Side-chain replacements in a nanobody against a bacterial acylphosphatase-like domain-containing protein

Target sequence: MTKTKNRKLQMNILGKHEKIWTQLFLRTKINTFGLSLHGVEHYSSDHSELVVSGESRNLWKFIKSLKSPMFFVKLDKIVFTFLD

Starting nanobody, numbered sequentially along the chain: QVQLVESGGALVQPGGSLRLSCAASGFTVSSAVMRWYRQAPGKEREWVAGISAGGGATSYEDSVKGRFTISRDDARNTVYLQMNSLKPEDTAVYYCAALVEEPGEEFVLEQYWGQGTQVTVSS

A model of the two together, with the target as the first chain:
């Protein structure tokens, strides 16, 4: 197995977020890093779930990019779970 | 235990300046995304400014660009908001917040809040 193997990442976004802004922003980021979005579940205005796949190094670049000063300004937390 | 304590809020005249401080404990400010928010009477809390982990990027809400500057002092584990050319619409409770990587088996990013400091710009 190589370090560049494709992986799946589940993200659980907790806290108030604007559905439309979150969907547009995250889809753009996912595409920018060459990743695939497999699903989005909006359980409530306080809980959304995404599943994203792609090369492990690009998944980590995507995660790191979410630690920007203006991203997710109203959320409580994000839980990242790798699905192996 | 993560704690954030804001200070420096005051009554100031329009056109004046004020510097807010946010003393952090339980984590290193250089390892977190640090942000300032404000909440005016009867309004929702809104984002004002942020500084990235490592300090490579800053960002500001449009209405404060050119007037407010976020900075940090890693040695004092403290974040600042320098506010210049203050206007009555800047009147609000200002909150410091931190987006922190939590230790544990899962990879988690979590936001913590201070209790706020009152800034009043007289009209």
């Amino acid at each position: 197995m190589t370090k560049t193997k494709n992986r799946k990442l589940q993200m659980n976004i907790l806290g108030k977020h604007e559905k439309i802004w979150t969907q547009l922003f995250l889809r753009t980021k996912i595409n920018t890093f060459g990743l695939s979005l497999h699903g989005v579940e909006h359980y409530s205005s306080d809980h959304s779930e995404l599943v994203v796949s792609g090369e492990s190094r690009n998944l980590w670049k995507f995660i790191k990019s979410l630690k920007s000063p203006m991203f997710f300004v109203k959320l409580d937390k994000i839980v990242f779970t790798f699905l192996d | 235990q993560v704690q954030l304590v804001e200070s420096g809020g005051a009554l100031v005249q329009p056109g004046g300046s004020l510097r807010l401080s946010c003393a952090a404990s339980g984590f290193t400010v250089s390892s977190a995304v640090m942000r300032w928010y404000r909440q005016a009477p009867g309004k929702e809390r809104e984002w004002v400014a942020g500084i990235s982990a490592g300090g490579g990027a800053t960002s500001y809400e449009d209405s404060v660009k050119g007037r407010f500057t976020i900075s940090r002092d890693d040695a004092r584990n403290t974040v600042y908001l320098q506010m210049n050319s203050l206007k009555p619409e800047d009147t609000a409770v200002y909150y410091c917040a931190a987006l922190v990587e939590e230790p544990g088996e899962e990879f988690v990013l979590e936001q913590y809040w201070g209790q706020g400091t009152q800034v009043t710009v007289s009209s």

All structures and outcomes here come from computational prediction, and none has been confirmed by experiment.

Step 1. Q: What does L109W/E110F, in the binder's CDR3 loop, do? A: Predicted affinity stays about the same, and the start remains the working design. The pose changes, however. Binder L109 lies against target K67 and F80, whereas W109 lies against K77 and V79. Binder position 110 leaves target K77 for W60, I63, F80 and F82. The new aromatic contacts may offset those given up.

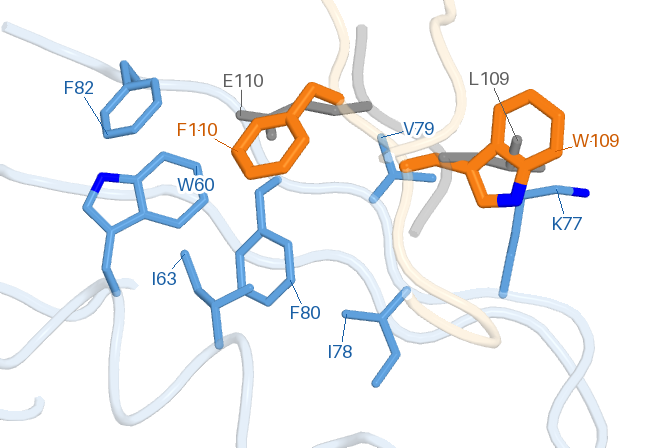
L109W/E110F near target W60, I63, K77, V79 and F80, with the old binder laid onto the new pose, old side chains gray, new ones orange and target residues blue. The close-ups each come from a single predicted structure, whose polar contacts are dashed; the text goes by what most predictions agree on, which may be fewer bonds.

Step 2. Q: How does a polar pair at the same positions, L109D/E110H, fare? A: It is predicted to bind far worse. Binder L109 normally touches target K67 and F80, and binder E110 touches K77, but the variant cannot be placed reliably. Burying an aspartate beside a phenylalanine ring is plausibly costly, though the histidine may share the blame.

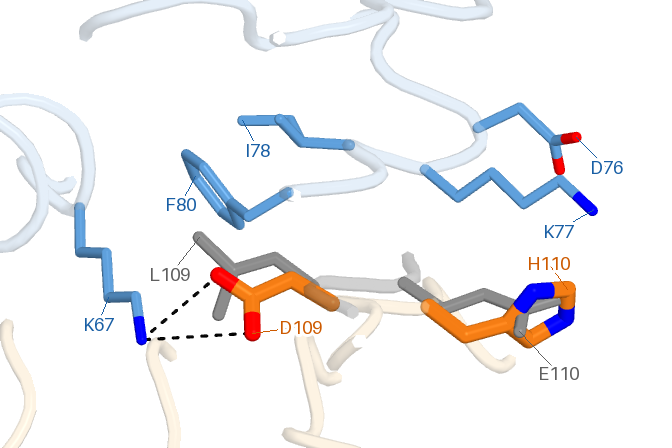
L109D/E110H beside target K67, K77, I78 and F80.

Step 3. Q: What follows from V33I/A57L, which enlarges one side chain in CDR1 and one in CDR2? A: A large predicted loss follows. Binder V33 rests on target K67, while binder A57 only grazes P69. With both enlarged, no dependable pose emerges. Space beside this target loop may be limited, but the contacts do not establish that.

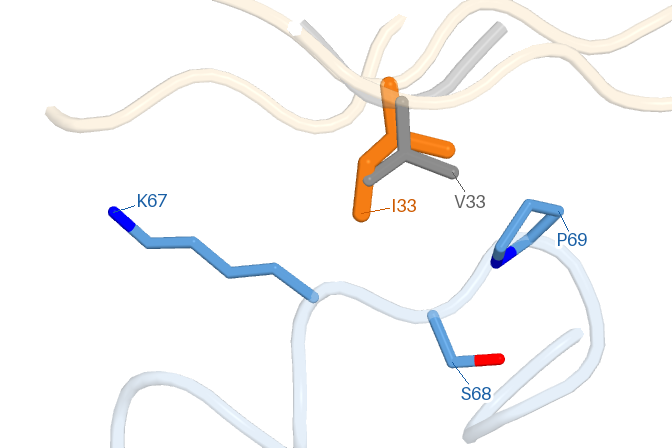
V33I beside target K67, S68 and P69.

Step 4. Q: And G50Y/T58V, both in CDR2? A: Predicted affinity falls. Both original residues merely brush target P69, and the variant has no trustworthy placement. A tyrosine may not fit where a glycine stood, although such faint contacts explain little.

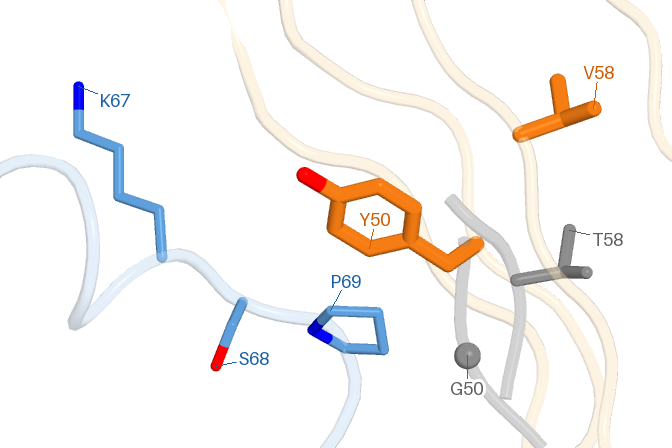
G50Y/T58V with target K67, S68 and P69.

Step 5. Q: What happens with R35M/P103E, in CDR1 and CDR3? A: The variant is predicted to bind better and becomes the working design. Binder R35 hydrogen-bonds to the backbone of target S68, P69 and F71, whereas M35 simply rests against P69. Binder position 103 has no lasting contact in either form. Elsewhere, binder L99 meets target K67, E106 bonds to target T81 and F107 reaches target W60, while W47 loses its bond to the target P69 backbone. Removing a partly buried charge may outweigh the lost hydrogen bonds, but the two replacements are not tested separately.

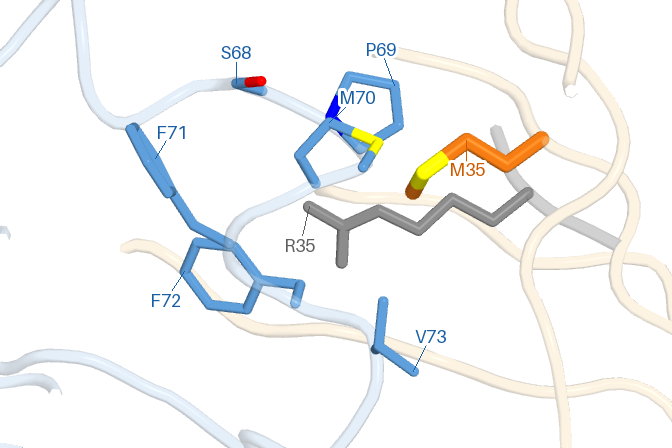
R35M against the target stretch from S68 to V73.

Step 6. Q: What is the effect of L109N/Q111M in CDR3? A: Predicted affinity falls steeply. In the working design, binder L109 nestles among target L66, K67, F72 and F80, and binder Q111 touches F72 and bonds to the backbones of F72 and D76. The variant finds no convincing pose. A small polar asparagine probably suits that largely nonpolar pocket poorly, and methionine lacks glutamine's hydrogen-bonding amide.

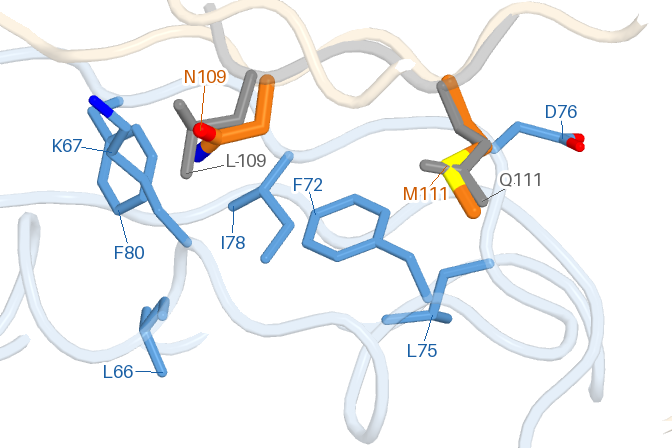
L109N/Q111M laid onto the earlier pose, near target L66, K67, F72, D76 and F80.

Step 7. Q: What does L109W do on its own? A: It is predicted to bind far more weakly. Leucine's fit among target L66, K67, F72 and F80 gives way to an uncertain placement of the whole binder. Being hydrophobic is apparently not enough here, and the bulky indole may be hard to accommodate in this design.

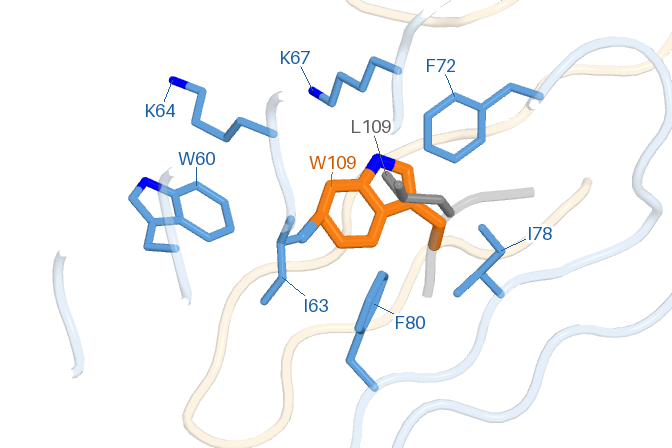
L109W among target I63, K67, F72 and F80.

Step 8. Q: How does V33I/E110Y, spanning CDR1 and CDR3, compare? A: It is predicted to bind worse. Binder I33 keeps valine's contact with target K67 but not with P69, and binder Y110 leans on K77 as the glutamate does. The pose shifts, and binder L109 loses touch with target L66. A poorer seating or the removal of an acid near a lysine could be responsible.

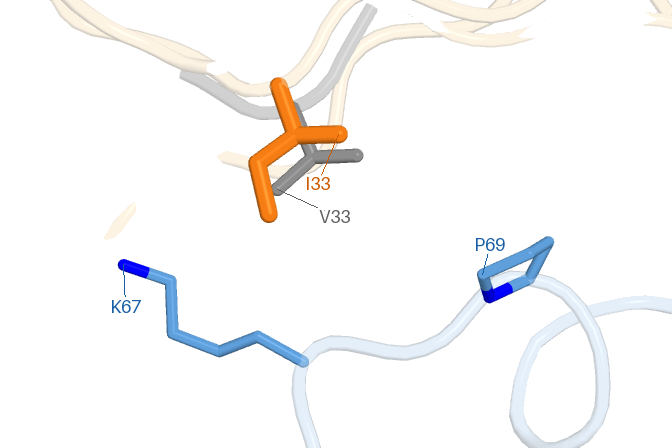
V33I next to target K67 and P69.

Step 9. Q: What comes of F107P/L109F in CDR3? A: The result is a large predicted loss. Binder F107 covers target W60, I63 and F80 and pairs its backbone with F80, while binder L109 fills the neighbouring pocket. The variant has no reliable pose. Proline lacks both an aromatic ring and a backbone NH, so it could disrupt the strand pairing, though F109 may also contribute.

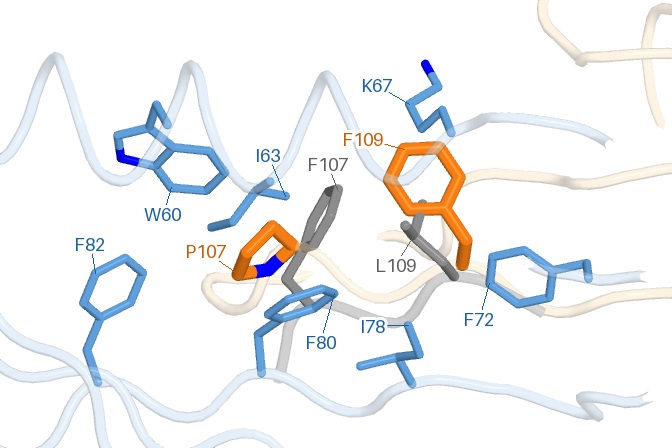
F107P/L109F laid onto the earlier pose, near target W60, I63, F72 and F80.

Step 10. Q: What does M35Y change in CDR1? A: Predicted affinity rises, and Y35 joins the working design. Tyrosine keeps methionine's contact with target P69 and adds a hydrogen bond to the S68 backbone. Binder W47 regains its bond to target P69 and binder S59 touches that proline, while Y37 and L109 lose their packing with target V73 and L66, respectively. An uncharged ring with a polar tip seems well matched to a proline flanked by exposed backbone.

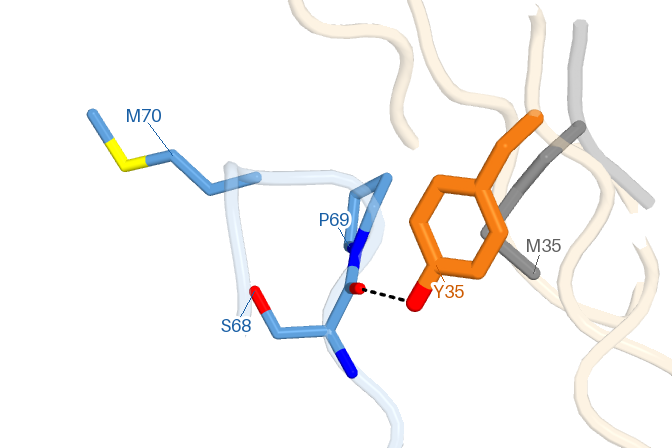
M35Y beside target S68, P69 and M70.

Step 11. Q: How does L109F fare alone? A: It is predicted to bind much worse. Binder F109 retains leucine's contacts with target K67 and F80 and the backbone bond to I78, and also reaches I63, so the local contacts do not explain the loss. The cost may lie elsewhere: binder Y35 moves its bond from target S68 to M70, and binder W47 loses its bond to P69 and its contact with M70, although binder V33 and Y37 gain contacts.

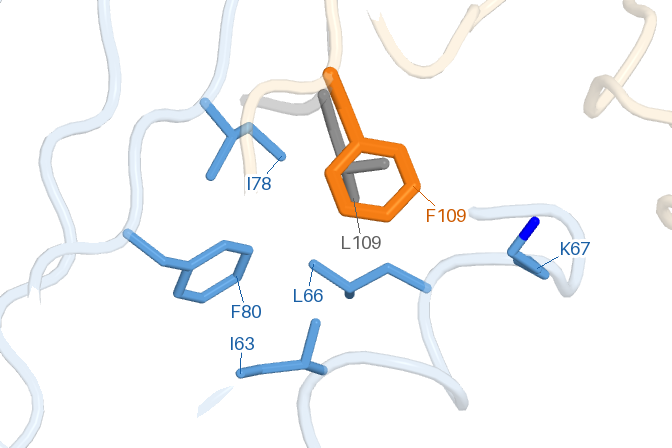
L109F among target I63, L66, K67, I78 and F80.

Step 12. Q: What about E106I, earlier in CDR3? A: The variant is predicted to bind more weakly. Binder E106 lies on target V79 and hydrogen-bonds to T81, whereas I106 only skims that strand. Isoleucine is shorter and has no polar group, which probably costs more than a new contact between binder W47 and target F72 returns.

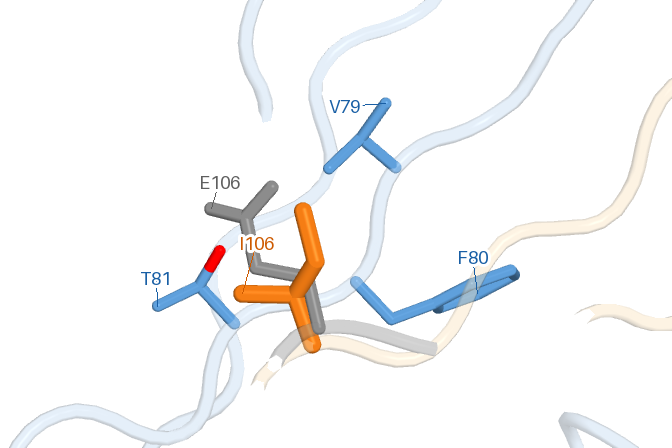
E106I alongside target V79, F80 and T81.

Step 13. Q: Where does the CDR3 pair E106Y/F107Q lead? A: Predicted affinity drops sharply. The original residues hold target V79 and T81 on one side and W60, I63 and F80 on the other, and without them the binder's position is unresolved. Glutamine is likely a poor substitute for a ring on that hydrophobic patch, and step 12 suggests that losing the glutamate matters too.

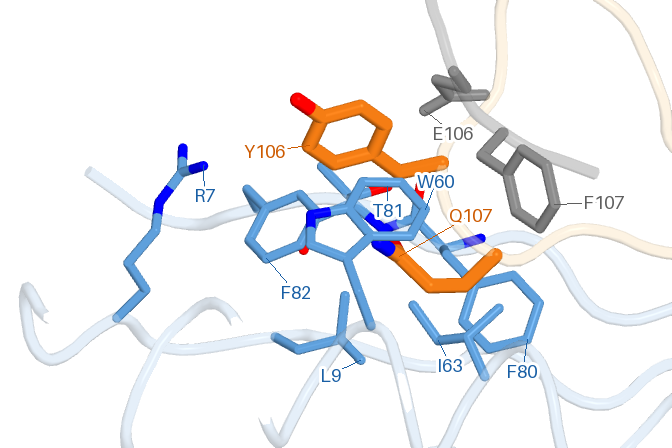
E106Y/F107Q laid onto the earlier pose, near target W60, I63, F80 and T81.

Step 14. Q: What do the polar replacements V33T/A57E do in CDR1 and CDR2? A: Predicted binding is essentially unchanged, and neither is carried forward from this step. Binder T33 still touches target P69 and trades packing on K67 for a bond to its backbone. Binder E57 meets target P69 more fully than alanine does, while F107 loses target W60. These small changes may cancel.

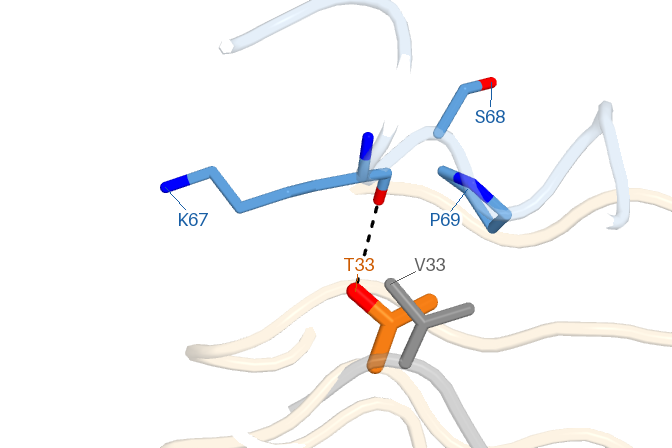
V33T beside target K67, S68 and P69.

Step 15. Q: How does tryptophan fare with another neighbour, in L109W/E110N? A: This brings a large predicted loss. Binder L109 contacts target K67 and F80, and binder E110 contacts K77, but the variant settles into no clear pose. Unlike the phenylalanine of step 1, asparagine may offer too little nonpolar surface to support an alternative arrangement.

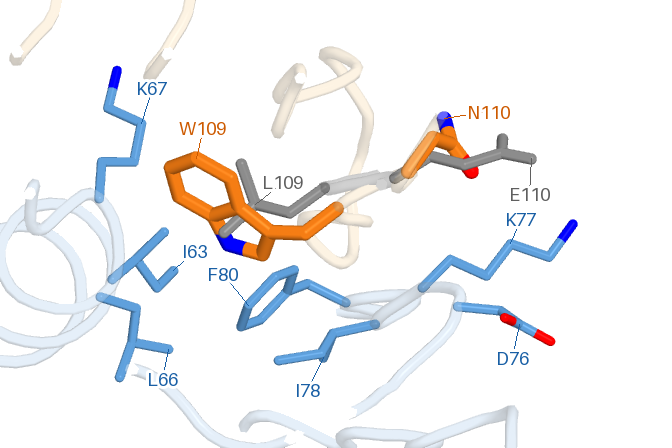
L109W/E110N laid onto the earlier pose, near target K67, K77, I78 and F80.

Step 16. Q: What results from V33T/L109Y, in CDR1 and CDR3? A: The pair is predicted to bind more tightly, and both enter the working design. Binder Y109 keeps leucine's contacts, adds target I63, L66 and F72, and hydrogen-bonds to the I63 backbone. Binder T33 only grazes target K67, where valine touches both K67 and P69. Binder Y37 picks up target P69 and V73, as Y35 loses its bond to target S68, W47 its bond to target P69, and S59 its contact with that proline. Since V33T belongs to a neutral pair in step 14, tyrosine is the likelier cause, though this step does not isolate it.

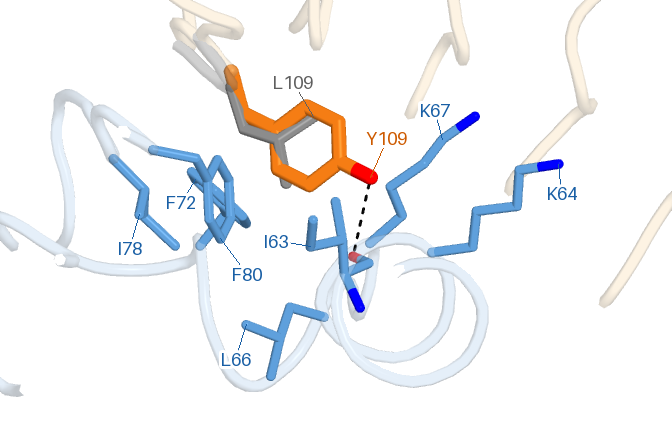
L109Y among target I63, L66, K67, F72 and F80.

Step 17. Q: What if one ring replaces another, with Y109W? A: Predicted affinity falls. Binder W109 touches the same pocket residues and keeps the backbone pairing with target I78, but the bond to the I63 backbone disappears. Binder E106 also loses its bond to target T81, and F107 its contact with target I63. Together with step 11, this suggests that tyrosine's hydroxyl matters beyond simply filling the pocket.

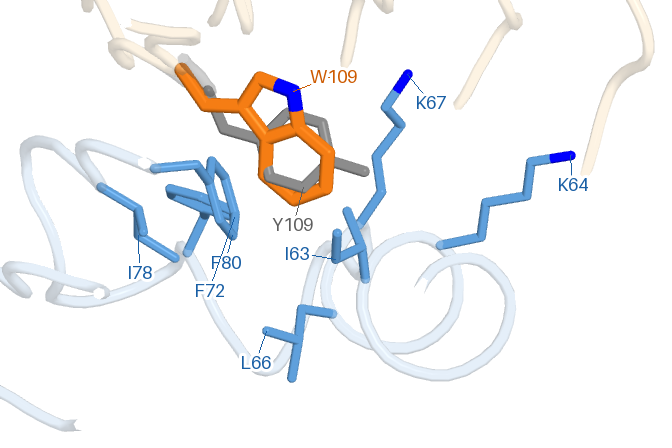
Y109W among target I63, L66, K67, F72 and F80.

Step 18. Q: What does E101L do in CDR3? A: It is predicted to bind far worse. Binder E101 lies along target K67 and forms a salt bridge with it, whereas L101 makes no persistent contact. Because this is a single replacement, it points to the charge pair as an important anchor.

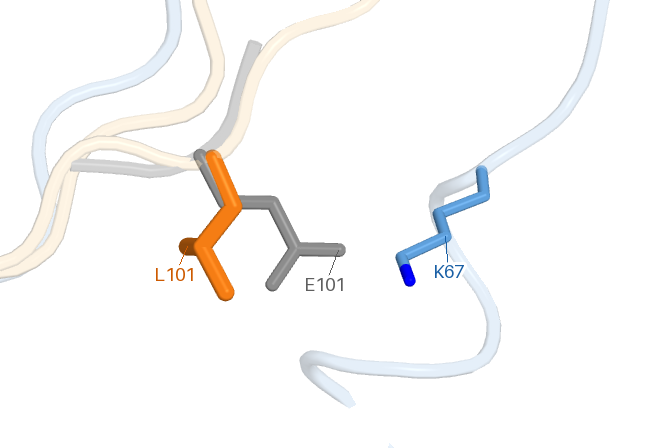
E101L near target K67.

Step 19. Q: How does Y35R/L99T, in CDR1 and CDR3, turn out? A: The predicted loss is large. Binder Y35 bonds to the target K67 backbone and rests on P69, while R35 bonds to the S68 and P69 backbones and touches P69 and F72. Binder T99 keeps leucine's contact with target F72 but loses K67. As in step 5, arginine's hydrogen bonds may not repay the burial of its charge, though the smaller residue at 99 could also be responsible.

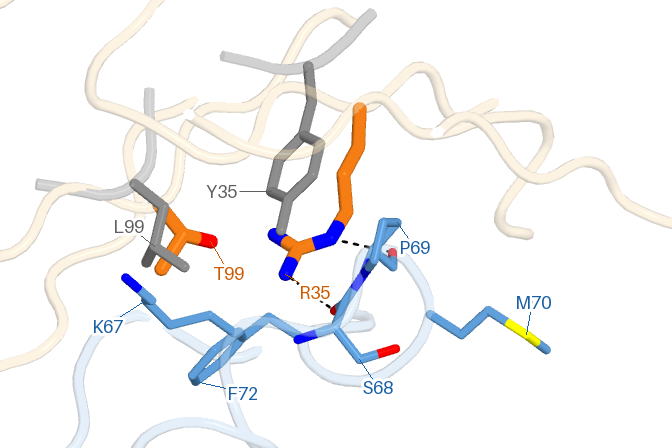
Y35R/L99T beside target K67, S68, P69 and F72.

The best design of the series is that of step 16. It differs from the start by V33T/R35Y/P103E/L109Y and is predicted to bind far better, with a confidently modelled interface.

Final sequence: QVQLVESGGALVQPGGSLRLSCAASGFTVSSATMYWYRQAPGKEREWVAGISAGGGATSYEDSVKGRFTISRDDARNTVYLQMNSLKPEDTAVYYCAALVEEEGEEFVYEQYWGQGTQVTVSS

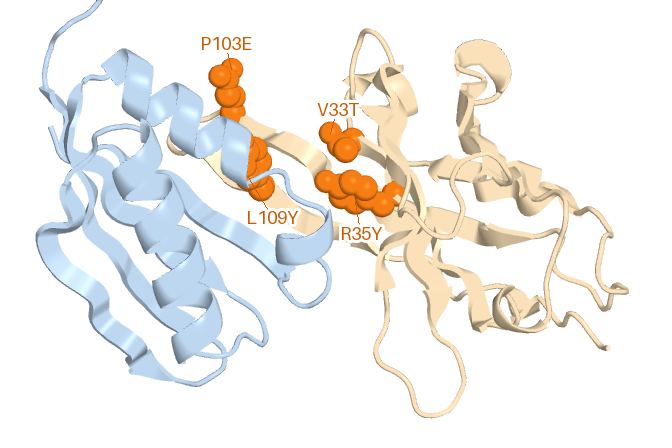
The whole final complex, with the target pale blue, the binder pale orange and the side chains that differ from the start as orange spheres.

For this target, the predictions favor a CDR3 that runs along an exposed strand, with the backbone of binder positions 107, 109 and 111 bonding to target F80, I78 and D76. On that scaffold they favor phenylalanine at 107, over target W60, I63 and F80, and tyrosine at 109, which fills the pocket between helix and strand and bonds to the target I63 backbone. Glutamate is preferred at binder 101, to pair with target K67, and at 106, to reach target T81. Against the target loop around P69, an uncharged side chain at binder 35 does best, particularly tyrosine, supported by framework Y37 and W47. The contacts show little direct role for binder T33 or E103.

The predictions argue against aliphatic replacements for binder E101 or E106, and against phenylalanine or tryptophan alone at 109. On the weaker evidence of paired replacements, they also discourage small polar residues at 109, loss of the ring at 107, arginine at 35, and added bulk at 33 or 50.